Shaping a nanobody to a site on 6-phosphogluconolactonase

A surface that mixes greasy, polar and charged groups poses a chemical problem: a binder must cover the hydrocarbon without stranding polar atoms that were comfortable in water. Here that surface belonged to 6-phosphogluconolactonase from Rhodobacterales, and the binder was a nanobody of 120 residues. All structures were modeled, and every statement about binding is a prediction drawn from those models, not a measurement.

Target sequence: MTKLIKFSSVDILMKTLSSHVSNDLREALKINKMVSLSVPGGTTPSPFFDCLCNEDLEWQRVNILLSDERYLPENNIRSNTGLILKHLIQKKASPAKVVSFYDKNLSEEEFVNLNEPQMSALLPINVSVLGMGEDMHTASLFPDSDELTDALESDKTLHVVRPKSQPEARISLSGKALSSAKKTYVLILGEDKLNAYKMACSENSAKKAPIRVVFGSNTQVFWANKV

Starting nanobody: EVQLAESGGGLVEPGGSLRLSCAASGRIDEDYIMGWGRQAPGKQRELVATIIYDGKAGYVDSVKGRFTISRDNAKNTVYLQMNSLKPEDTAVYYCNARPIRLFIGDDGSWGQGTQVTVSS

Co-folded model of the target and the binder:
């Protein structure tokens, strides 16, 4: 059963999430040489990254991967890799190993095919942090994409997704890759996202509510109102 | 820094086979993705096969089923077995080592290349 935890402020939420994620990674490092952390892009997780990068952890033993990426160079303003380099790969977390979701010399499909071994070797993800859209998507598993069913059901780790509502192709973790994570946190802010989460809880289909692929006892939803 | 030396190129008839070798001078471990790329005359270099430390491999569609990438971790060496060669496979073949860590402007290491020519 997926647990919703409401916080009194965004600041408390972000500090609590940072503590939980770092503790889970620290526990995983007791029995693993390397551990994996998956994180989303966007402006919502930046305060969480700012907190997390200061946590005391053997960061050189942490592989960081995105849940999804716009297939763009790291210096593009829309790059999720650029965002995590700026906010997460800082201070104590600077030694962390970041997995690339872009190669200027490869098409999107070539990238996915050539890097499947690297990505599959990081599974199961030890700790996954995800966002959720008002359309109940997570990662780049958009309800309005032709690729959705394959990305939800496939045994492949990475998928190219071209959602109708978005300008760039996306590289996304698959539904199975996301659902296999040992611990998942869903980070959502504001009333519109809370309402979308409640709709996802009443929905039977991951095709309509893709966030449902991570529902379960290993998933906590962290919510705070923006105000 | 990892330095890479390729060998095993040559002239072969269509349908033939070659095995390329790549000796690495630095340690290649879990922090690297190893691969083979090729550059045909007048074309850009393209990666065709990759391999990680535990032996899992990836291929582009044009070589899948014909080429096999492998590694011998004890010898610090990566191989490309090329079967059923076609004239379109004619290229300089380069070994590649890419670190997992992402840096702006970091393309990894490439060898000097070995020529493969497929012609009757």
């Amino acid at each position: 059963m997926t647990k919703l935890i409401k916080f009194s402020s965004v600041d408390i939420l972000m500090k609590t999430l940072s503590s939980h994620v770092s503790n889970d990674l620290r526990e995983a490092l007791k029995i693993n040489k390397m551990v994996s952390l998956s994180v989303p892009g966007g402006t919502t997780p930046s305060p969480f990254f700012d907190c997390l990068c200061n946590e005391d952890l053997e960061w050189q033993r942490v592989n960081i991967l995105l849940s999804d990426e716009r297939y763009l160079p790291e210096n593009n303003i829309r790059s999720n890799t650029g965002l995590i380099l700026k906010h997460l790969i800082q201070k104590k977390a600077s030694p962390a190993k970041v997995v690339s979701f872009y190669d200027k010399n490869l098409s999107e499909e070539e990238f996915v095919n050539l890097n499947e071994p690297q990505m599959s070797a990081l599974l199961p993800i030890n700790v996954s942090v995800l966002g959720m859209g008002e359309d109940m998507h997570t990662a780049s598993l958009f309800p309005d994409s032709d690729e959705l069913t394959d990305a939800l059901e496939s045994d492949k780790t990475l998928h190219v997704v071209r959602p109708k509502s978005q300008p760039e192709a996306r590289i996304s973790l698959s539904g199975k890759a996301l659902s296999s994570a040992k611990k998942t946190y869903v980070l959502i802010l504001g009333e519109d996202k809370l309402n979308a989460y409640k709709m996802a809880c009443s929905e039977n289909s991951a095709k309509k509510a893709p966030i449902r692929v991570v529902f379960g006892s290993n998933t906590q939803v962290f919510w705070a109102n923006k105000v | 820094e990892v330095q890479l030396a390729e060998s095993g190129g040559g002239l072969v008839e269509p349908g033939g086979s070659l095995r390329l070798s790549c000796a690495a001078s630095g340690r290649i471990d879990e922090d690297y993705i190893m691969g083979w790329g090729r550059q045909a005359p007048g074309k850009q270099r393209e990666l065709v096969a990759t391999i990680i430390y535990d032996g899992k491999a990836g291929y582009v569609d044009s070589v899948k089923g014909r080429f096999t990438i492998s590694r011998d971790n004890a010898k610090n060496t990566v191989y490309l077995q090329m079967n059923s060669l076609k004239p379109e496979d004619t290229a300089v073949y380069y070994c590649n080592a890419r670190p997992i860590r992402l840096f702006i402007g970091d393309d990894g290491s490439w060898g000097q290349g070995t020529q493969v020519t497929v012609s009757s």

Residues are numbered sequentially along each chain, not by an antibody scheme. At the start, the binder's Ile33, Thr50, Ile52, Lys56 and Val60 lay against a target helix bearing Leu114, Pro117 and Gln118, while CDR3 reached the target's Val98 and Ser100. Each trial made one substitution in the parent, meaning the best design up to that point.

In trial 1, Tyr59Asp in CDR2 left predicted affinity about unchanged. The tyrosine had only grazed the target's Asn113 and Leu114, and the aspartate did likewise. So marginal a contact apparently tolerated the exchange of a ring for a charge. The parent was kept.

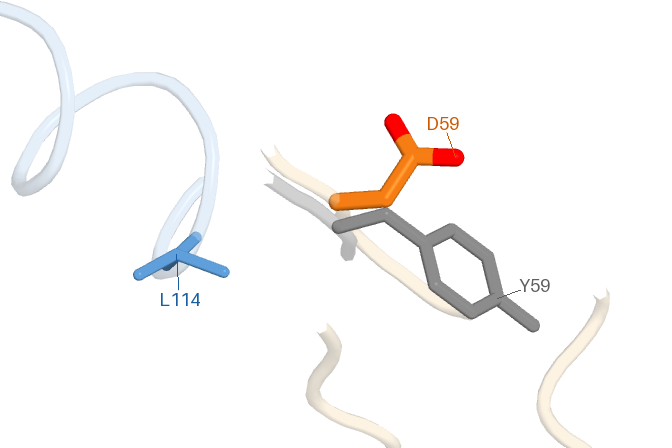
Tyr59Asp beside target Leu114, with the old side chain in gray, the new one in orange and the target in blue. Each close-up shows one of several predicted models, with close polar atoms joined by dashes; the text counts only contacts that most of the models share.

Trial 2, Asp31Tyr in CDR1, gave a poorer predicted binder. The aspartate had formed a salt bridge with the target's Lys97, which a neutral tyrosine cannot do. Losing that charge pair was a plausible cause, although the variant could not be placed reliably on the target.

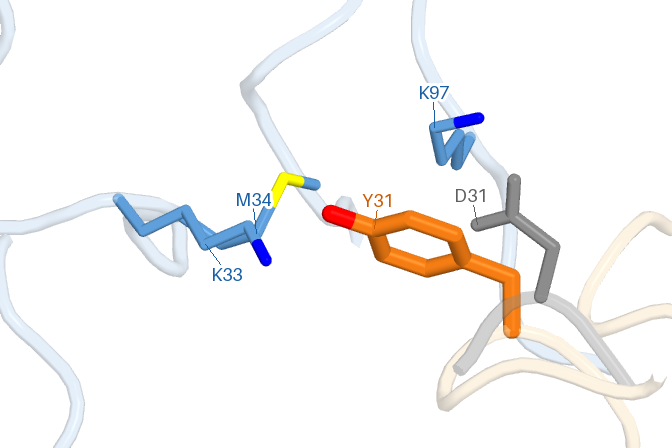
Asp31Tyr with target Lys33, Met34 and Lys97.

With Gly58Leu in CDR2, trial 3, predicted affinity was lower. The glycine had sat at the edge of contact with the target's Asn113, Leu114 and Pro117, and the leucine variant found no dependable binding mode. A branched side chain may not have fitted so near the helix.

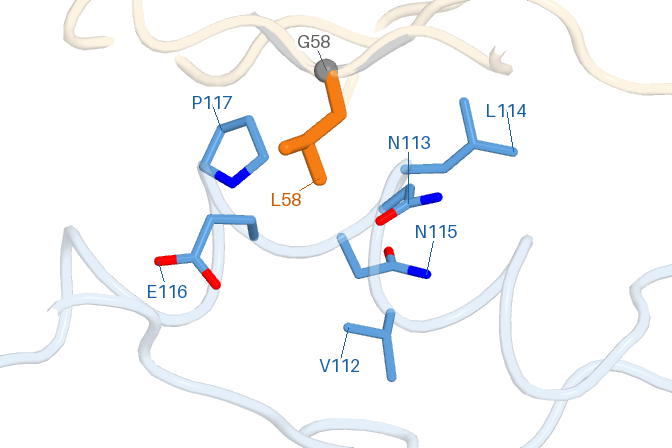
Gly58Leu laid onto the parent's pose, with target residues Val112 through Pro117.

Trial 4, Gly58Ser, was also expected to reduce affinity. Again the light contact with the helix gave way to an uncertain placement. Since serine is small and polar, the result suggested either very little room or a need for a backbone conformation that glycine adopts most easily.

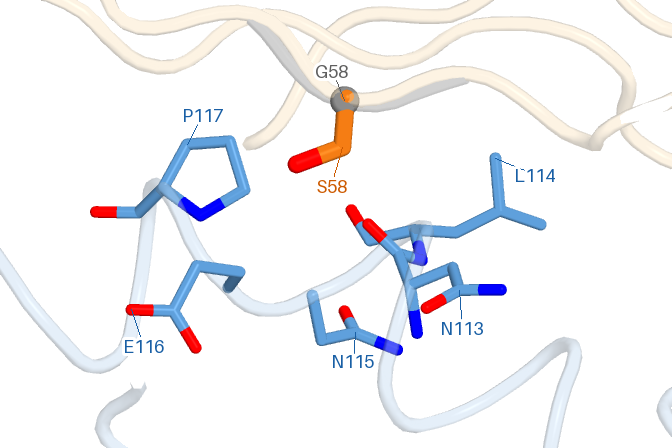
Gly58Ser laid onto the parent's pose, with target residues Asn113 through Pro117.

Tyr59Phe, in trial 5, brought a predicted loss, and its binding mode was unresolved. Only a hydroxyl had been removed, from a residue that merely brushed the target's Asn113 and Leu114. Aspartate had been tolerated here, and the contacts did not explain the difference.

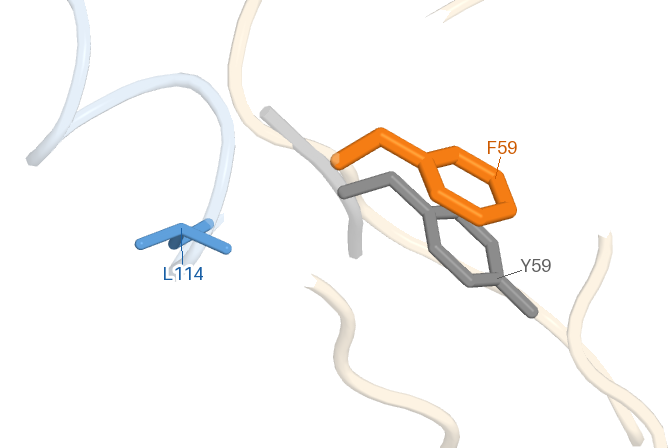
Tyr59Phe near target Leu114.

In trial 6, Thr50Pro in CDR2 lowered predicted affinity. The threonine had both packed against the target's Leu114 and hydrogen-bonded to its backbone. Proline has no hydrogen bond donor and constrains the chain, either of which could explain why the variant had no convincing position on the target. The starting design remained the parent.

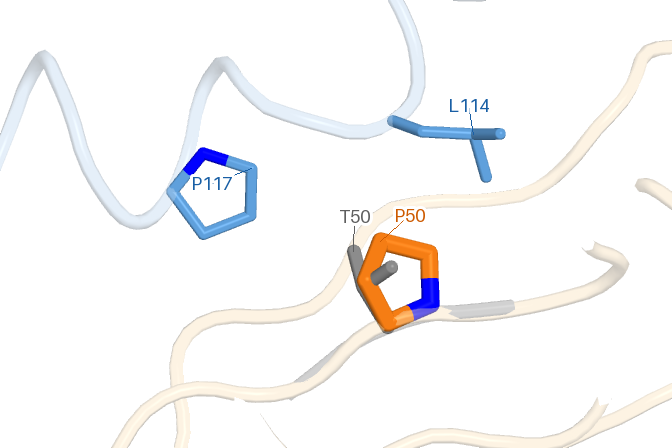
Thr50Pro laid onto the parent's pose, with target Leu114 and Pro117.

Trial 7, Arg101Trp in CDR3, produced a large predicted gain. The arginine had scarcely reached the target's Val98, whereas the tryptophan packed against the target's Asn63 and Leu122. A broad, rigid indole can cover surface that a flexible, charged chain would rather leave for water, and this probably helped.

The whole binder also shifted. Its Val60 now packed on the target's Glu110, and its Ile104 on the target's Ser100. It gave up the salt bridges from Asp31 and Arg98 to the target's Lys97 and Asp103, along with the packing of Leu102 on the target's Thr81. Those charge pairs were thus dispensable in the new arrangement. Trp101 was carried forward.

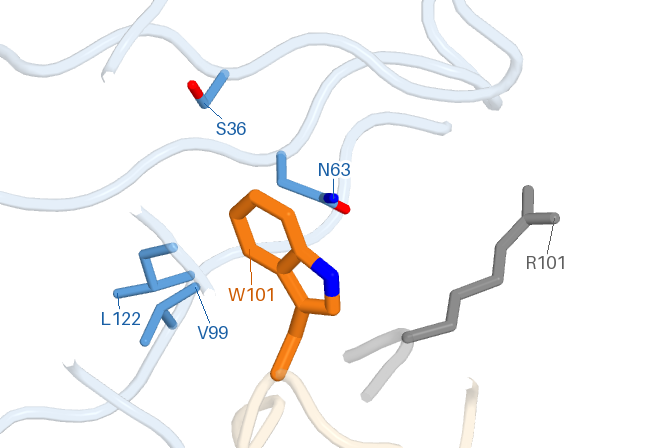
Arg101Trp, with the old binder laid onto the new pose, near target Ser36, Asn63, Val99 and Leu122.

Gly58Arg, in trial 8, made a far poorer predicted binder than this new parent. Where glycine had skimmed the target's Asn113, Leu114 and Pro117, the long cationic side chain left no trustworthy model of the complex. Position 58 appeared to remain restrictive after the shift.

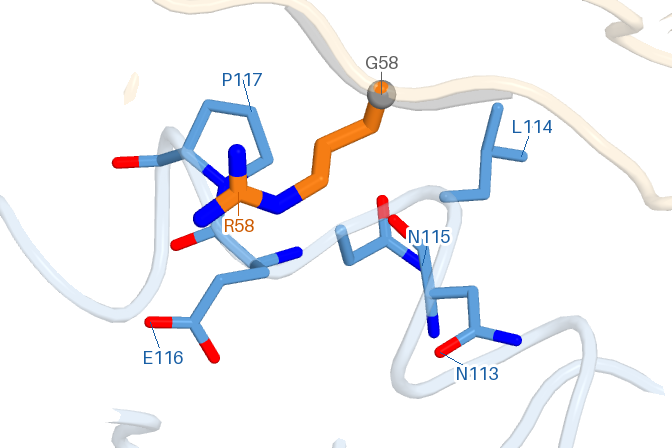
Gly58Arg laid onto the parent's pose, with target residues Asn113 through Pro117.

For trial 9, Leu102Ser in CDR3, predicted affinity was higher. In the parent, the leucine had packed on the target's Gln118 and shared a backbone hydrogen bond with the target's Ser100. The serine instead hydrogen-bonded to Gln118. The binder's Phe103 gained packing on the target's Val98, while its Val60 lost contact with the target's Glu110. Either the new bond or the reduced bulk could have been responsible. Ser102 joined the parent.

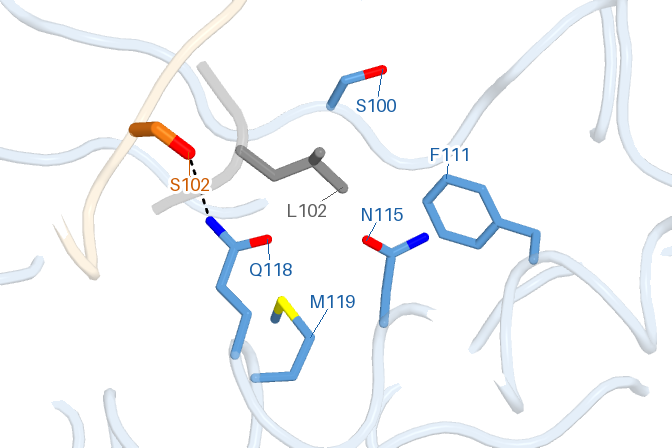
Leu102Ser among target Ser100, Phe111, Asn115, Gln118 and Met119.

Trial 10, Pro99Leu in CDR3, was expected to enhance affinity. Neither residue made lasting contact with the target, but two hydrogen bonds appeared elsewhere: from the binder's framework Gln44 to the target's Asn105, and from the backbone of Trp101 to the target's Asn63. The effect was presumably indirect, with removal of the proline ring letting the loop settle differently. Leu99 was retained.

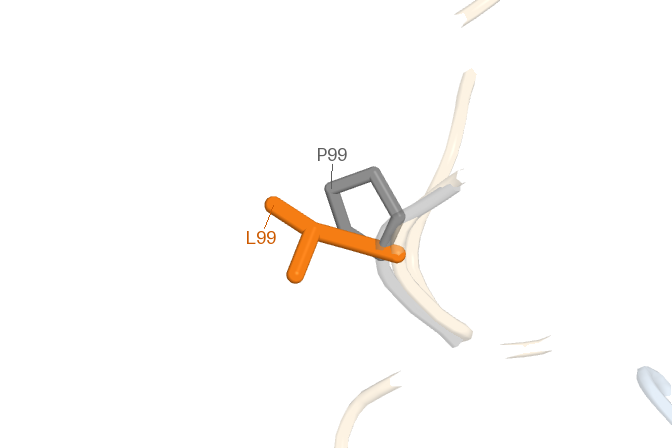
Pro99Leu, with no target residue close enough to be drawn.

In trial 11, Ile100Pro in CDR3 caused a large predicted loss. Both residues made a backbone hydrogen bond to the target's Gln118, but the isoleucine packed on the target's Ala121, whereas the proline packed on Gln118 itself. The binder's Ile104 gained contact with the target's Glu74. Meanwhile Gln44 lost its bond to the target's Asn105, and the binder's Asp61 lost both a backbone hydrogen bond and a like-charge approach to the target's Glu110. Such scattered changes suggested that proline had altered how the binder sat, besides giving up a hydrophobic contact. The parent kept Ile100.

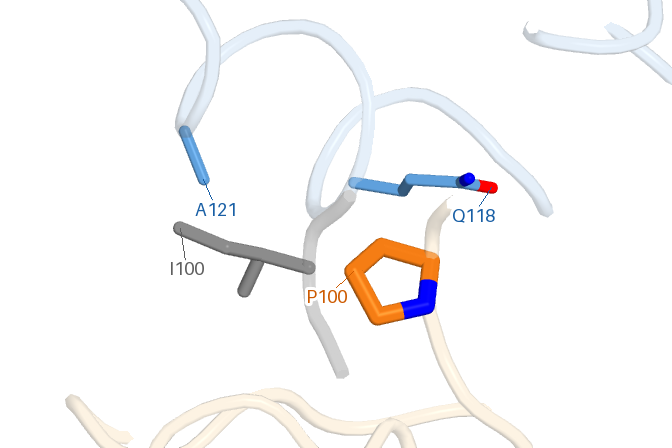
Ile100Pro with target Gln118 and Ala121.

Ser102Ala, in trial 12, made no clear difference to predicted affinity. The side-chain hydrogen bond to the target's Gln118 disappeared, while a backbone bond to the same residue persisted. The binder's Ile52 gained packing on the target's Ala121, and its Gln44 and Lys56 lost hydrogen bonds to the target's Asn105 and Ser120. Because alanine served about as well as serine, the gain in trial 9 probably owed more to small size than to the hydroxyl. Ser102 stayed.

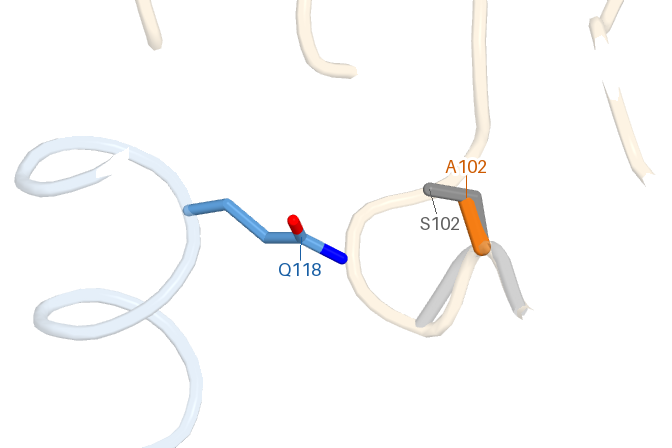
Ser102Ala beside target Gln118.

With Gly58Phe in trial 13, predicted affinity was much lower. The glycine's slight contact with the target's Asn113, Leu114 and Pro117 was replaced by no reliable placement at all. Aliphatic, polar, charged and aromatic replacements had all fared poorly, which pointed to space or backbone geometry as the constraint.

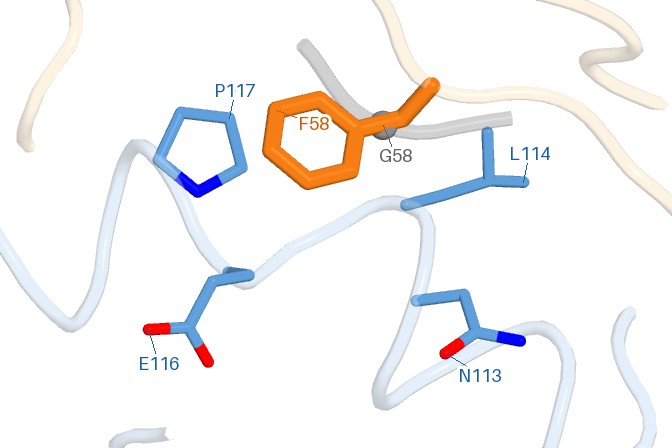
Gly58Phe with target Asn113, Leu114, Glu116 and Pro117.

Trial 14 repeated Tyr59Phe on the current parent, and predicted affinity held about level. Both rings only skirted the target's Glu110, Asn113 and Leu114, though the bond from the binder's Gln44 to the target's Asn105 was lost. Set beside trial 5, this showed that a substitution's predicted effect can depend on the design that receives it. Tyr59 was kept.

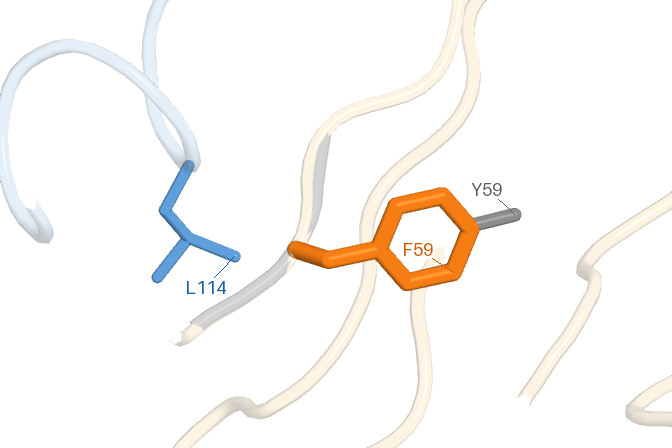
Tyr59Phe in the later parent, near target Leu114.

The best design was therefore the one from trial 10, carrying Pro99Leu, Arg101Trp and Leu102Ser. It was a far better predicted binder than the start, and its interface was modeled with confidence.

Final nanobody: EVQLAESGGGLVEPGGSLRLSCAASGRIDEDYIMGWGRQAPGKQRELVATIIYDGKAGYVDSVKGRFTISRDNAKNTVYLQMNSLKPEDTAVYYCNARLIWSFIGDDGSWGQGTQVTVSS

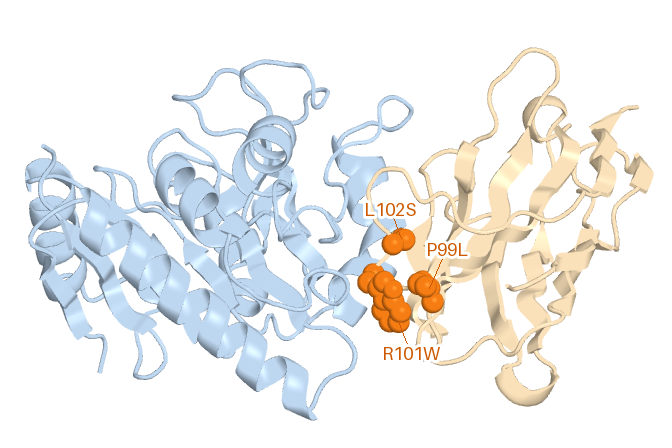
The final complex, with the target in pale blue, the binder in pale orange and the side chains that differ from the start as orange spheres.

The predictions favored a binder that covered the target helix from Glu110 to Ala121 and extended CDR3 onto the neighboring surface. The binder's Thr50 and Val60 packed on the target's Leu114, with Thr50 also supplying a hydrogen bond. Ile52 and Lys56 covered the target's Pro117, and Ile33 met its Gln118. In CDR3, Phe103 and Ile104 provided hydrophobic cover for the target's Val98. Of these positions, only 50 was varied.

The clearest preferences were for a large aromatic at binder position 101, which in the final model packed on the target's Lys33 and Met34; a small residue at 102, whose backbone bonded to the target's Gln118; and isoleucine at 100, against the target's Ala121. Aspartate was preferred to tyrosine at 31, where it ended up paired with the target's Lys33, while position 59 showed no consistent requirement. The predictions argued against any of the tested replacements for Gly58, against leucine at 102, and against proline at 50, 99 or 100.